# A nanobody against a Methanomicrobiaceae response regulator receiver protein

The binder covered a mostly helical surface on a response regulator receiver protein from Methanomicrobiaceae. One helix offered a phenylalanine and a patch of long, positively charged side chains, while a second offered leucines among acidic residues.

Target sequence: MALILIVDDSQFQRTTISSILKKSGHEVIPAKGGVEGIELAIEKKPDLIILDLLMPEFDGFEVLKELKRKSVDIPVLIASADIQDTSHDLCMELGAADFINKPINHDKLTTAINRILGSRD

Starting nanobody (VHH), numbered sequentially along its chain: QVQLQESGGGLVQAGGSLRLSCAVSGITFSKSDLYWYRQAPGKQRELVAIIASKSATRYADSAKGRFTISRDNTKNTVYLQMDNLKPEDTAVYYCNALDGPDDYWGQGTQVTVSS

The two are predicted to dock like this:
């Protein structure tokens, strides 16, 4: 069981991902955008952040930068519809724990989460 | 003692090109992520381009296809090649380096594109 923050501007995506996580026994905090996501990350101190890249005004790359600036030591799983290899490599270089492509399914999400949280001290 | 010094700005006619440089000292440049931002009068500062420590890049939609970010770790310098400039590219351009949690900014260089 983990507390997981979902940062995605799409209500459909937040609902879909939340349903999968709750069925897997996790608690979920939704955020509609990057600014709210950063605030909730600091306030609630989740075990994992699931972050969309393609958000208006304050995108996922800017969220990664800001989390590093604020020394937020919470693993970030990127979930994005952007299939370009440069986005994957950039996210990993900017400190993401892993990257998965949308559409999200149960197996993709569960596998990534277990690997990230299973490697914690 | 961290210094970021931009150069290469100036006045150029629409359709022209400029190459901005940012010399960086006082940090481990090869492990830093580098950014170019710009701020037009009366507007919010906006991200233009990113080049990460292992050279992965990304561009804002407004810059894609016209601007190229690059880095030279032997000279501790990040570049922004700006081609096919438009009047809407007129702004102060800022170099930004993120070294771990530490966020460093240059003083900016003015780019003015006349029609």
């Amino acid at each position: 069981m983990a507390l997981i923050l979902i940062v995605d501007d799409s209500q459909f995506q937040r609902t879909t991902i939340s349903s999968i996580l709750k069925k897997s026994g996790h608690e979920v905090i939704p955020a509609k955008g990057g600014v709210e996501g950063i605030e909730l990350a600091i306030e609630k101190k989740p075990d994992l952040i699931i972050l969309d890249l393609l958000m208006p005004e304050f995108d996922g790359f800017e969220v990664l930068k800001e989390l590093k600036r604020k020394s937020v030591d919470i693993p970030v799983l990127i979930a994005s519809a952007d299939i370009q290899d440069t986005s994957h490599d950039l996210c990993m270089e900017l400190g993401a724990a892993d990257f998965i492509n949308k559409p999200i399914n149960h197996d993709k999400l569960t596998t990534a989460i277990n690997r990230i949280l299973g490697s914690r001290d | 003692q961290v210094q970021l010094q931009e150069s290469g700005g100036g006045l150029v006619q629409a359709g022209g090109s400029l190459r901005l440089s940012c010399a960086v000292s006082g940090i481990t440049f090869s492990k830093s992520d580098l950014y170019w931002y710009r701020q037009a009068p009366g507007k919010q500062r906006e991200l233009v381009a990113i080049i990460a420590s292992k050279s992965a890049t990304r561009y804002a939609d407004s810059a894609k296809g016209r601007f190229t970010i690059s880095r030279d770790n032997t000279k501790n310098t990040v570049y922004l090649q700006m081609d096919n400039l438009k009047p809407e590219d007129t702004a102060v351009y800022y170099c930004n380096a993120l070294d771990g949690p530490d966020d460093y900014w240059g003083q900016g260089t003015q780019v003015t594109v006349s029609s």

All structures and binding effects described here were predicted by computation, and none was measured.

At the start, the nanobody's CDR3 lay against the target's basic patch of K65, K68 and R69. CDR2 covered target F61, D89, L90 and E93, and CDR1 reached K65, K68 and L94. A script chose the replacements, making each variant from the current lead, the best design up to that point, and each was compared with that lead. Replacements always refer to binder residues.

## CDR2 and CDR3 across the two helices

The first variant combined A56P in CDR2 with P101F in CDR3 and was a much poorer predicted binder. A56 had rested against target D89 and L90, and P101 against R69, but the variant could not be placed reliably on the target. Adding a proline to one loop and removing one from another may have altered both backbones, and their effects could not be separated.

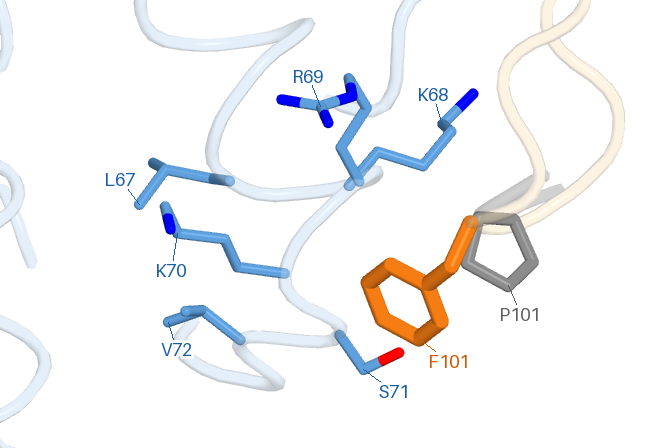
P101F is overlaid on the earlier design's pose near target K68, R69 and S71, with the old side chain in gray, the new one in orange and target residues in blue. Only one of the repeated predictions is pictured each time, with dashes for its possible hydrogen bonds; the description keeps to bonds found in a majority of the models.

With A52G alone, in CDR2, predicted binding was improved. The alanine had pressed against target E93, whereas the glycine only grazed L90 and E93, and binder A56 gained a backbone hydrogen bond to E93. Removing the methyl group probably gave the loop room or flexibility to settle against the helix. This variant became the current lead, and G52 was carried forward.

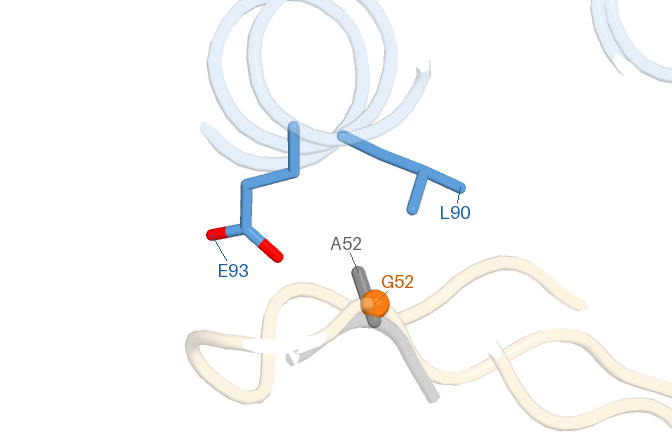
A52G is shown beside target L90 and E93.

G52T together with L98K in CDR3 made the modelled interaction much weaker. The lead's light contact at G52 and the fit of L98 against target K65, K68 and R69 gave way to an uncertain placement. Threonine may have crowded the space that glycine had opened, and lysine brought a positive charge to an already positive patch.

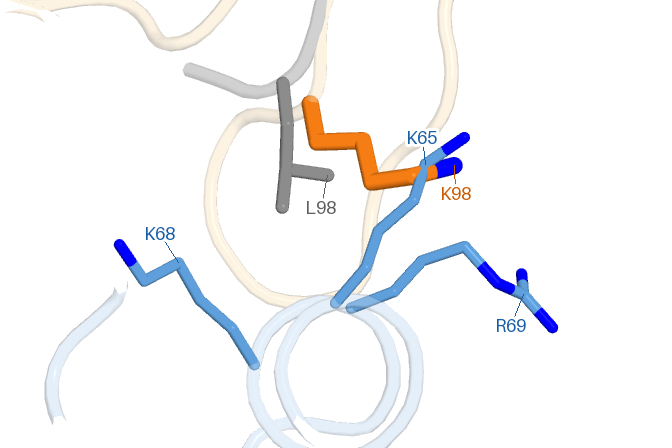
L98K is overlaid on the earlier pose among target K65, K68 and R69.

## The basic patch and its surroundings

Predicted affinity was lower for S55G in CDR2 paired with L98F. Position 55 skimmed target E93 both before and after, and phenylalanine met the same basic residues as leucine had. Binder D103 gained a salt bridge to K65, but binder D33 lost its salt bridge to K68 and framework Y37 its hydrogen bond to K65. The larger ring may have displaced those lysines, although the added flexibility at position 55 could also have mattered.

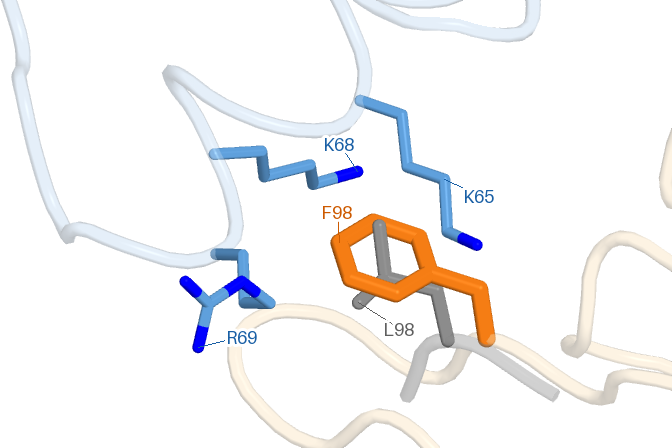
L98F is shown against target K65, K68 and R69.

The next variant carried Y35N in CDR1 and L98H, and its predicted binding was greatly reduced. Both original side chains had lain against target K65, and without them no dependable arrangement emerged. Lysine and arginine have long hydrocarbon stems that suit nonpolar neighbours, so these more polar replacements may have covered the patch poorly.

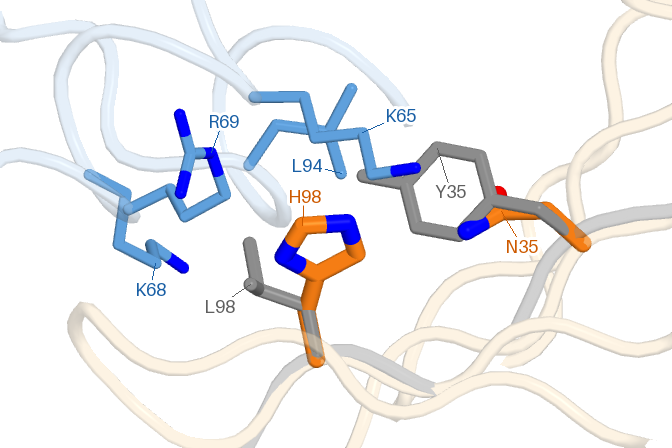
L98H and Y35N are overlaid on the earlier pose near target K65, K68, R69 and L94.

T57Q in CDR2 and D103Q in CDR3 also gave a far poorer predicted binder. T57 had only brushed target T86 and L90, while D103 had rested against R69. The variant's position was unresolved, but losing a negative charge beside the basic patch was one plausible cause.

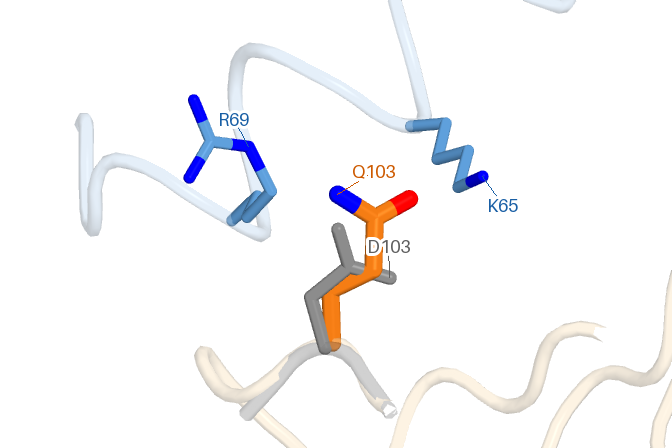
D103Q is overlaid on the earlier pose beside target K65 and R69.

When A56L was combined with L98Y, predicted affinity fell sharply. A56 had fitted against target D89 and L90 while its backbone bonded to E93, and L98 had covered the basic patch. Both replacements added bulk at existing contacts, which may explain why the complex could no longer be modelled with confidence.

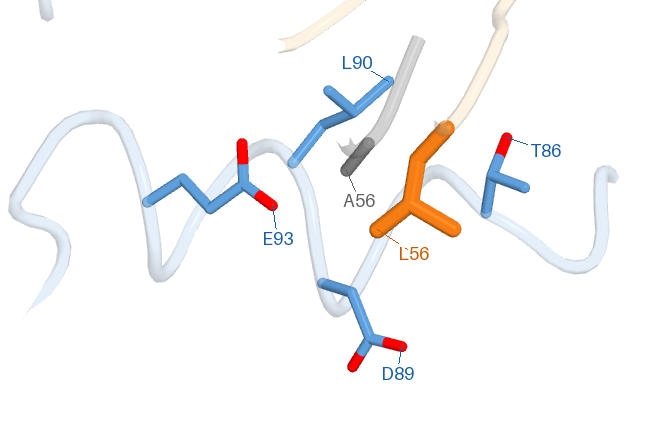
A56L is shown with target T86, D89, L90 and E93.

L98Y appeared again with P101W, and the modelled interaction was much weaker. Leucine and proline had both touched target R69, but the version with two large rings had no well-defined fit. Crowding or a change in the shape of CDR3 could have been responsible. Tyrosine was never tested alone, so its share remained unknown.

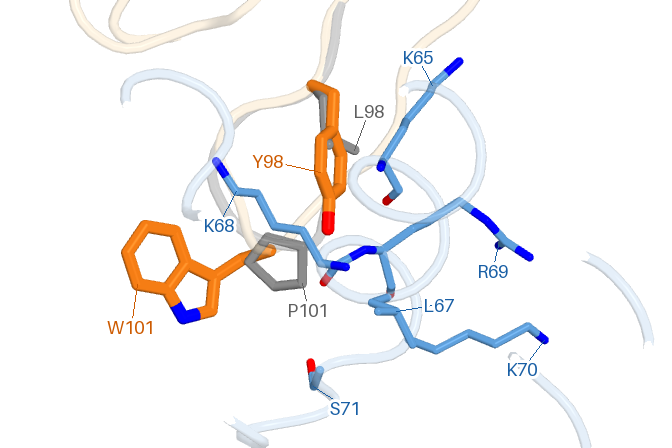
L98Y and P101W are overlaid on the earlier pose along target K65, K68, R69 and S71.

## Around target K68 and E93

Replacements D33S in CDR1 and G52N greatly reduced predicted binding. D33 had formed a salt bridge with target K68 and touched L94, while G52 had lain lightly over L90 and E93. No trustworthy model of the new contacts was obtained. Serine offered neither a charge nor much nonpolar surface, and asparagine, like threonine earlier, may have been too large for position 52.

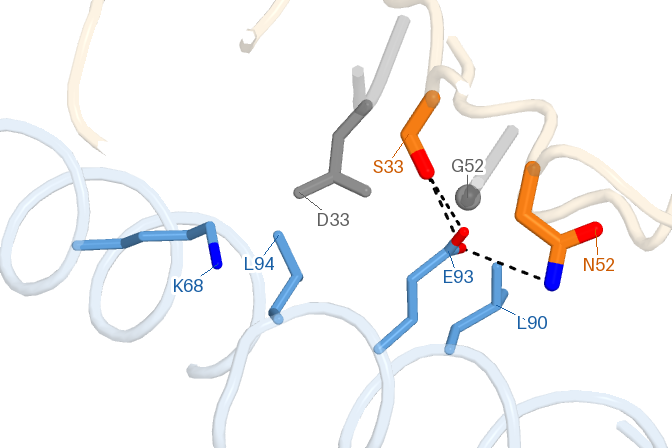
D33S and G52N are shown near target K68, L90, E93 and L94.

A variant with L98F and P101T had far lower predicted affinity. Phenylalanine retained leucine's partners, but threonine hardly reached target R69, which proline had covered. Binder D103 gained a salt bridge to K65, while A56 lost its backbone bond to E93. Binder D33 again lost K68, and this time sat close to the like-charged E93. Both variants containing F98 had now broken that salt bridge, suggesting that the ring and the aspartate were awkward neighbours.

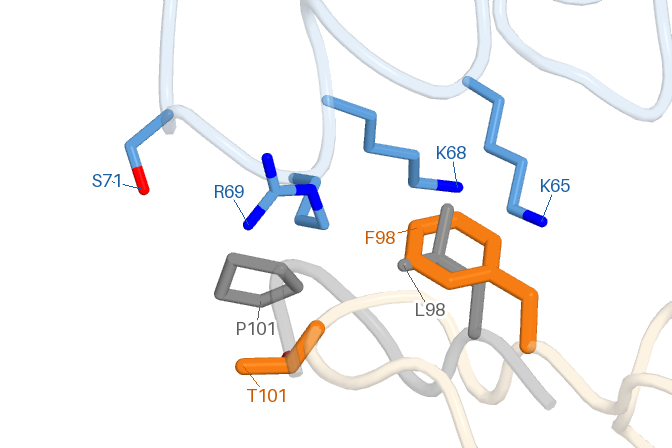
L98F and P101T are shown beside target K65, K68, R69 and S71.

D33E with D103P produced a much poorer predicted binder. The original aspartates had contacted target K68 and L94, and R69, respectively, but the variant's placement was too uncertain to interpret. Glutamate kept the charge with a longer reach, whereas proline removed a charge and constrained the CDR3 backbone. Either could have disturbed the fit.

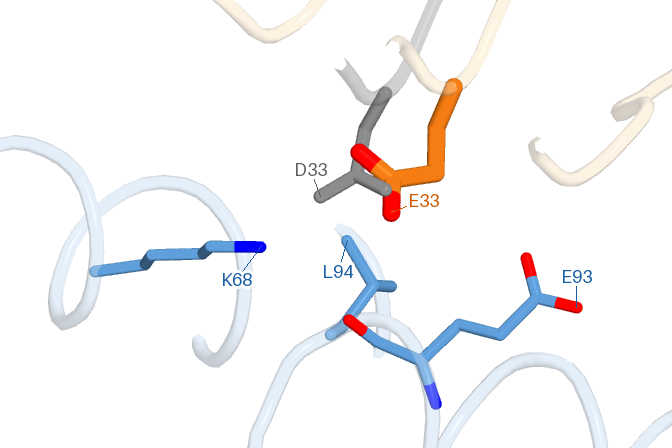
D33E is shown near target K68, E93 and L94.

S55K on its own left predicted binding essentially unchanged. Lysine, like serine, made only glancing contact with target E93, so the opposite charges did not form a salt bridge. Binder D103 gained one with R69 without a net benefit, and the current lead kept its serine.

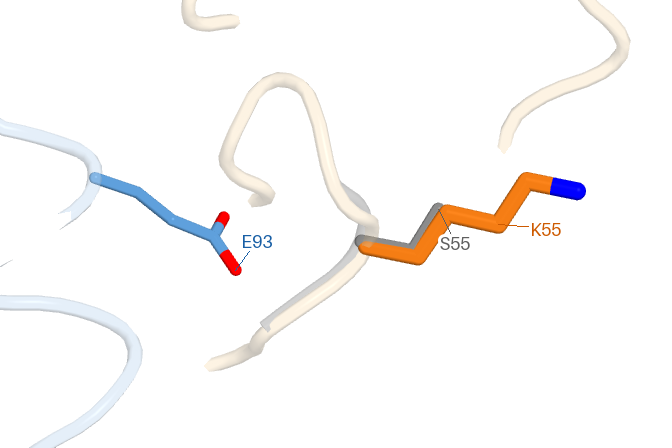
S55K is shown beside target E93.

## CDR1 and the surface around target F61

For D33G with Y35F, the modelled interaction became much weaker. Phenylalanine preserved tyrosine's contact with target K65, but glycine made no lasting contact where aspartate had met K68 and L94. CDR2 also shifted: binder K54 lost its hold on E93 while S53 gained a hydrogen bond to it, and A56 moved from D89 to T86. Binder D103 gained a salt bridge to K65. The gap left at position 33 seemed the likelier liability, although neither replacement was isolated.

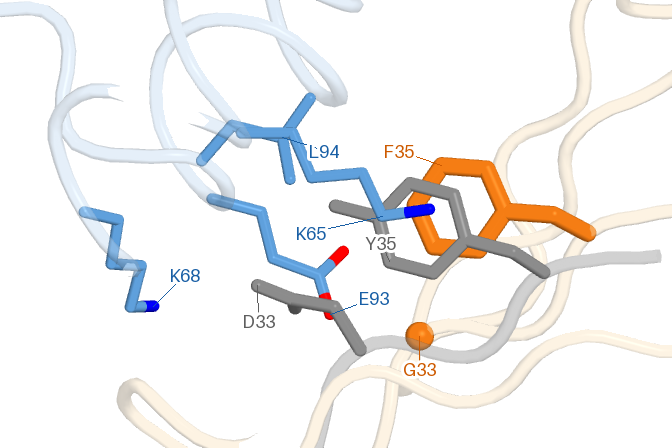
Y35F and D33G are shown with target K65, K68, E93 and L94.

Y35D was then paired with R58Y in CDR2, and predicted affinity was far lower. Y35 had covered target K65. R58, which contacted D82 and S87 in the starting model, had by now formed a salt bridge with D59 while still lying against F61 and L90. The variant had no convincing position on the target. An aspartate might have attracted K65, but it could not supply a ring's broad surface, and the tyrosine may have fitted poorly beside F61.

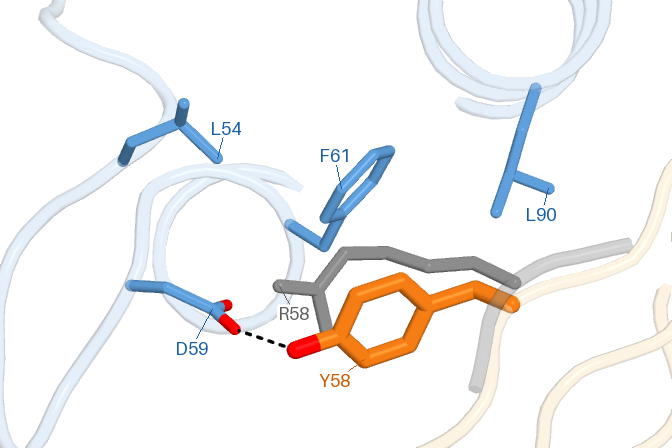
R58Y is shown near target L54, D59, F61 and L90.

Combining D33I with R58H gave a better predicted binder. Isoleucine gave up the salt bridge to target K68 and nestled against E93 and L94. Histidine replaced the salt bridge to D59 with a hydrogen bond and stayed against F61, though no longer against L90. Binder S53 took over from K54 at E93, and A56 moved from D89 to T86.

The same CDR2 shift had accompanied D33G and Y35F, so it could not explain the gain by itself. Nonpolar bulk beside L94 and a compact ring beside F61 were both plausible contributors. This variant became the current lead, carrying I33 and H58 forward together.

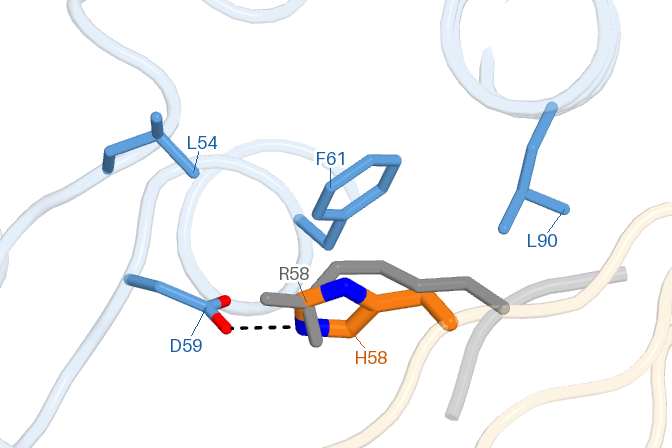
R58H is shown near target L54, D59, F61 and L90.

On this background, Y35F and L98F made the modelled interaction stronger. Position 35 stayed against target K65 after losing its hydroxyl. In the current lead, L98 had been left touching only R69, whereas F98 spanned K65, K68, R69 and L94. With isoleucine at position 33, the ring had no salt bridge there to disrupt and had a nonpolar neighbour, which may explain the contrast with earlier F98 variants. Y35F may also have contributed, and both phenylalanines entered the new lead.

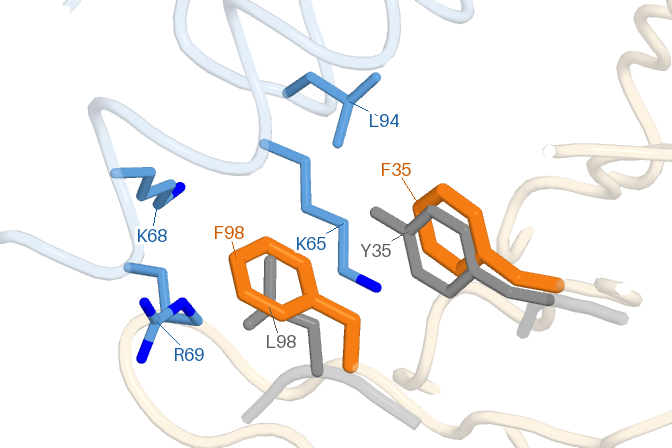
L98F and Y35F are shown against target K65, K68, R69 and L94.

## Along target L90 and R69

Predicted binding was greatly reduced by I50T and A56V, both in CDR2. Isoleucine had bridged target F61 and L90, while threonine reached only L90. Valine touched T86 just as alanine had. Binder H58 also lost its hydrogen bond to D59, and D103 its contact with R69. A smaller, more polar residue probably suited the F61 and L90 surface less well, and valine's extra bulk may have shifted the binder.

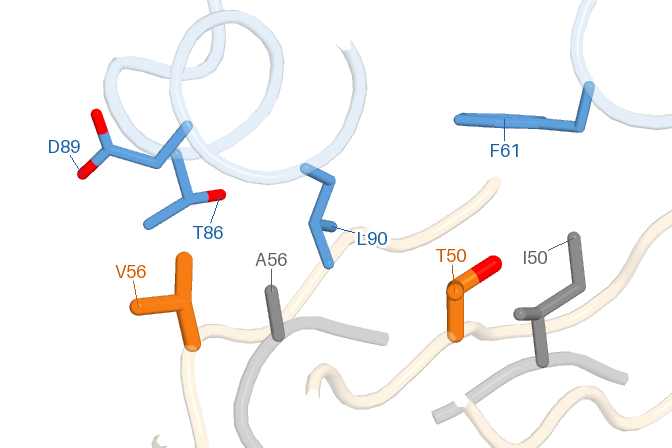
A56V and I50T are shown with target F61, T86, D89 and L90.

The CDR3 replacements G100H and D103Y yielded much lower predicted affinity. Histidine lay against target K68, which glycine had scarcely reached. Tyrosine contacted K65 and R69 and hydrogen-bonded to E66, but gave up the salt bridge that D103 made with K65 in the current lead. Binder F98 and P101 both came away from R69. The new contacts apparently did not compensate for the lost charge and the disturbed loop.

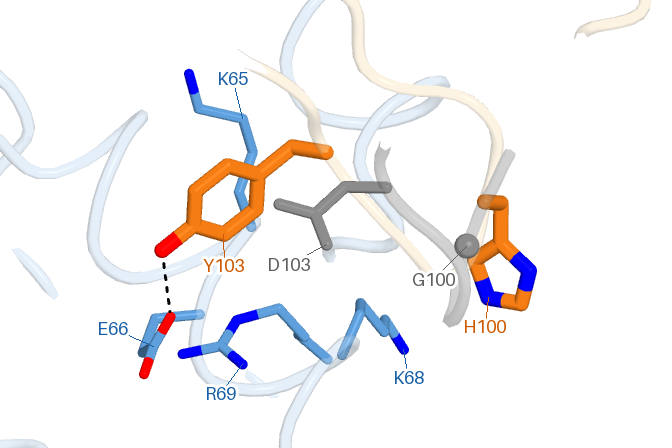
D103Y and G100H are shown near target K65, E66, K68 and R69.

F98D alone made a poorer predicted binder. Aspartate formed a salt bridge with target K68 but abandoned the ring's broad coverage of K65, K68, R69 and L94. Binder Y37 lost its hydrogen bond to K65, and P101 lost contact with R69. This isolated replacement suggested that covering the patch mattered more at position 98 than matching its charge. F98 was retained.

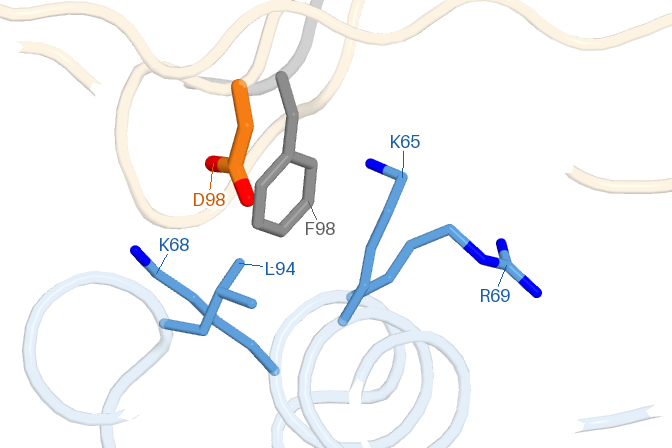
F98D is shown among target K65, K68, R69 and L94.

## The interface as a whole

The best design carried D33I, Y35F, A52G, R58H and L98F. Its predicted binding was greatly improved over the starting nanobody, and its interface was modelled with confidence.

Final sequence: QVQLQESGGGLVQAGGSLRLSCAVSGITFSKSILFWYRQAPGKQRELVAIIGSKSATHYADSAKGRFTISRDNTKNTVYLQMDNLKPEDTAVYYCNAFDGPDDYWGQGTQVTVSS

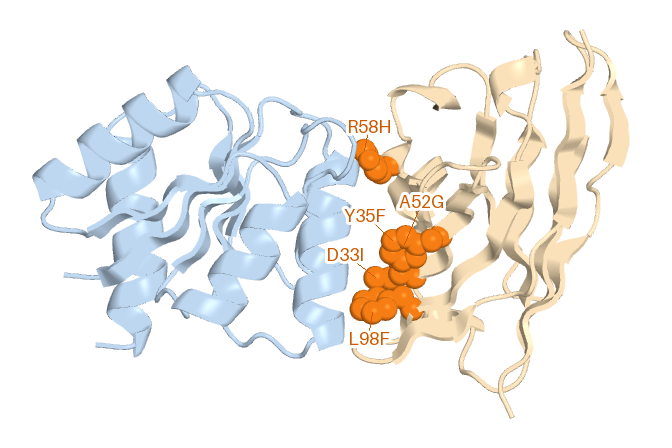
The whole final complex is shown with the target in pale blue, the binder in pale orange and the side chains that differ from the start as orange spheres.

On the target's basic patch, the predictions favored nonpolar cover with polar partners around it. Binder F35 lay against K65, F98 stretched from the patch to L94, and P101 met R69. Binder Y37 and N96 hydrogen-bonded to K65, and D103 supplied its salt bridge. F98 was favored only in a design that also had F35 and I33, the isoleucine resting against target E93 and L94.

Across the rest of the site, they favored a hydrophobic I50 over target F61 and L90, and H58 beside D59 and F61. Glycine at binder position 52 and alanine at 56 appeared to let CDR2 sit close, with S53 hydrogen-bonding to E93. Framework L47 added contact with target E62, and position 55 tolerated a lysine.

The predictions argued against charged or more polar residues at binder position 98, larger side chains at 52 or 56, and loss of the ring at 35, the proline at 101 or the acid at 103. Apart from F98D, these warnings came from paired replacements, so they applied more firmly to the combinations than to any single position.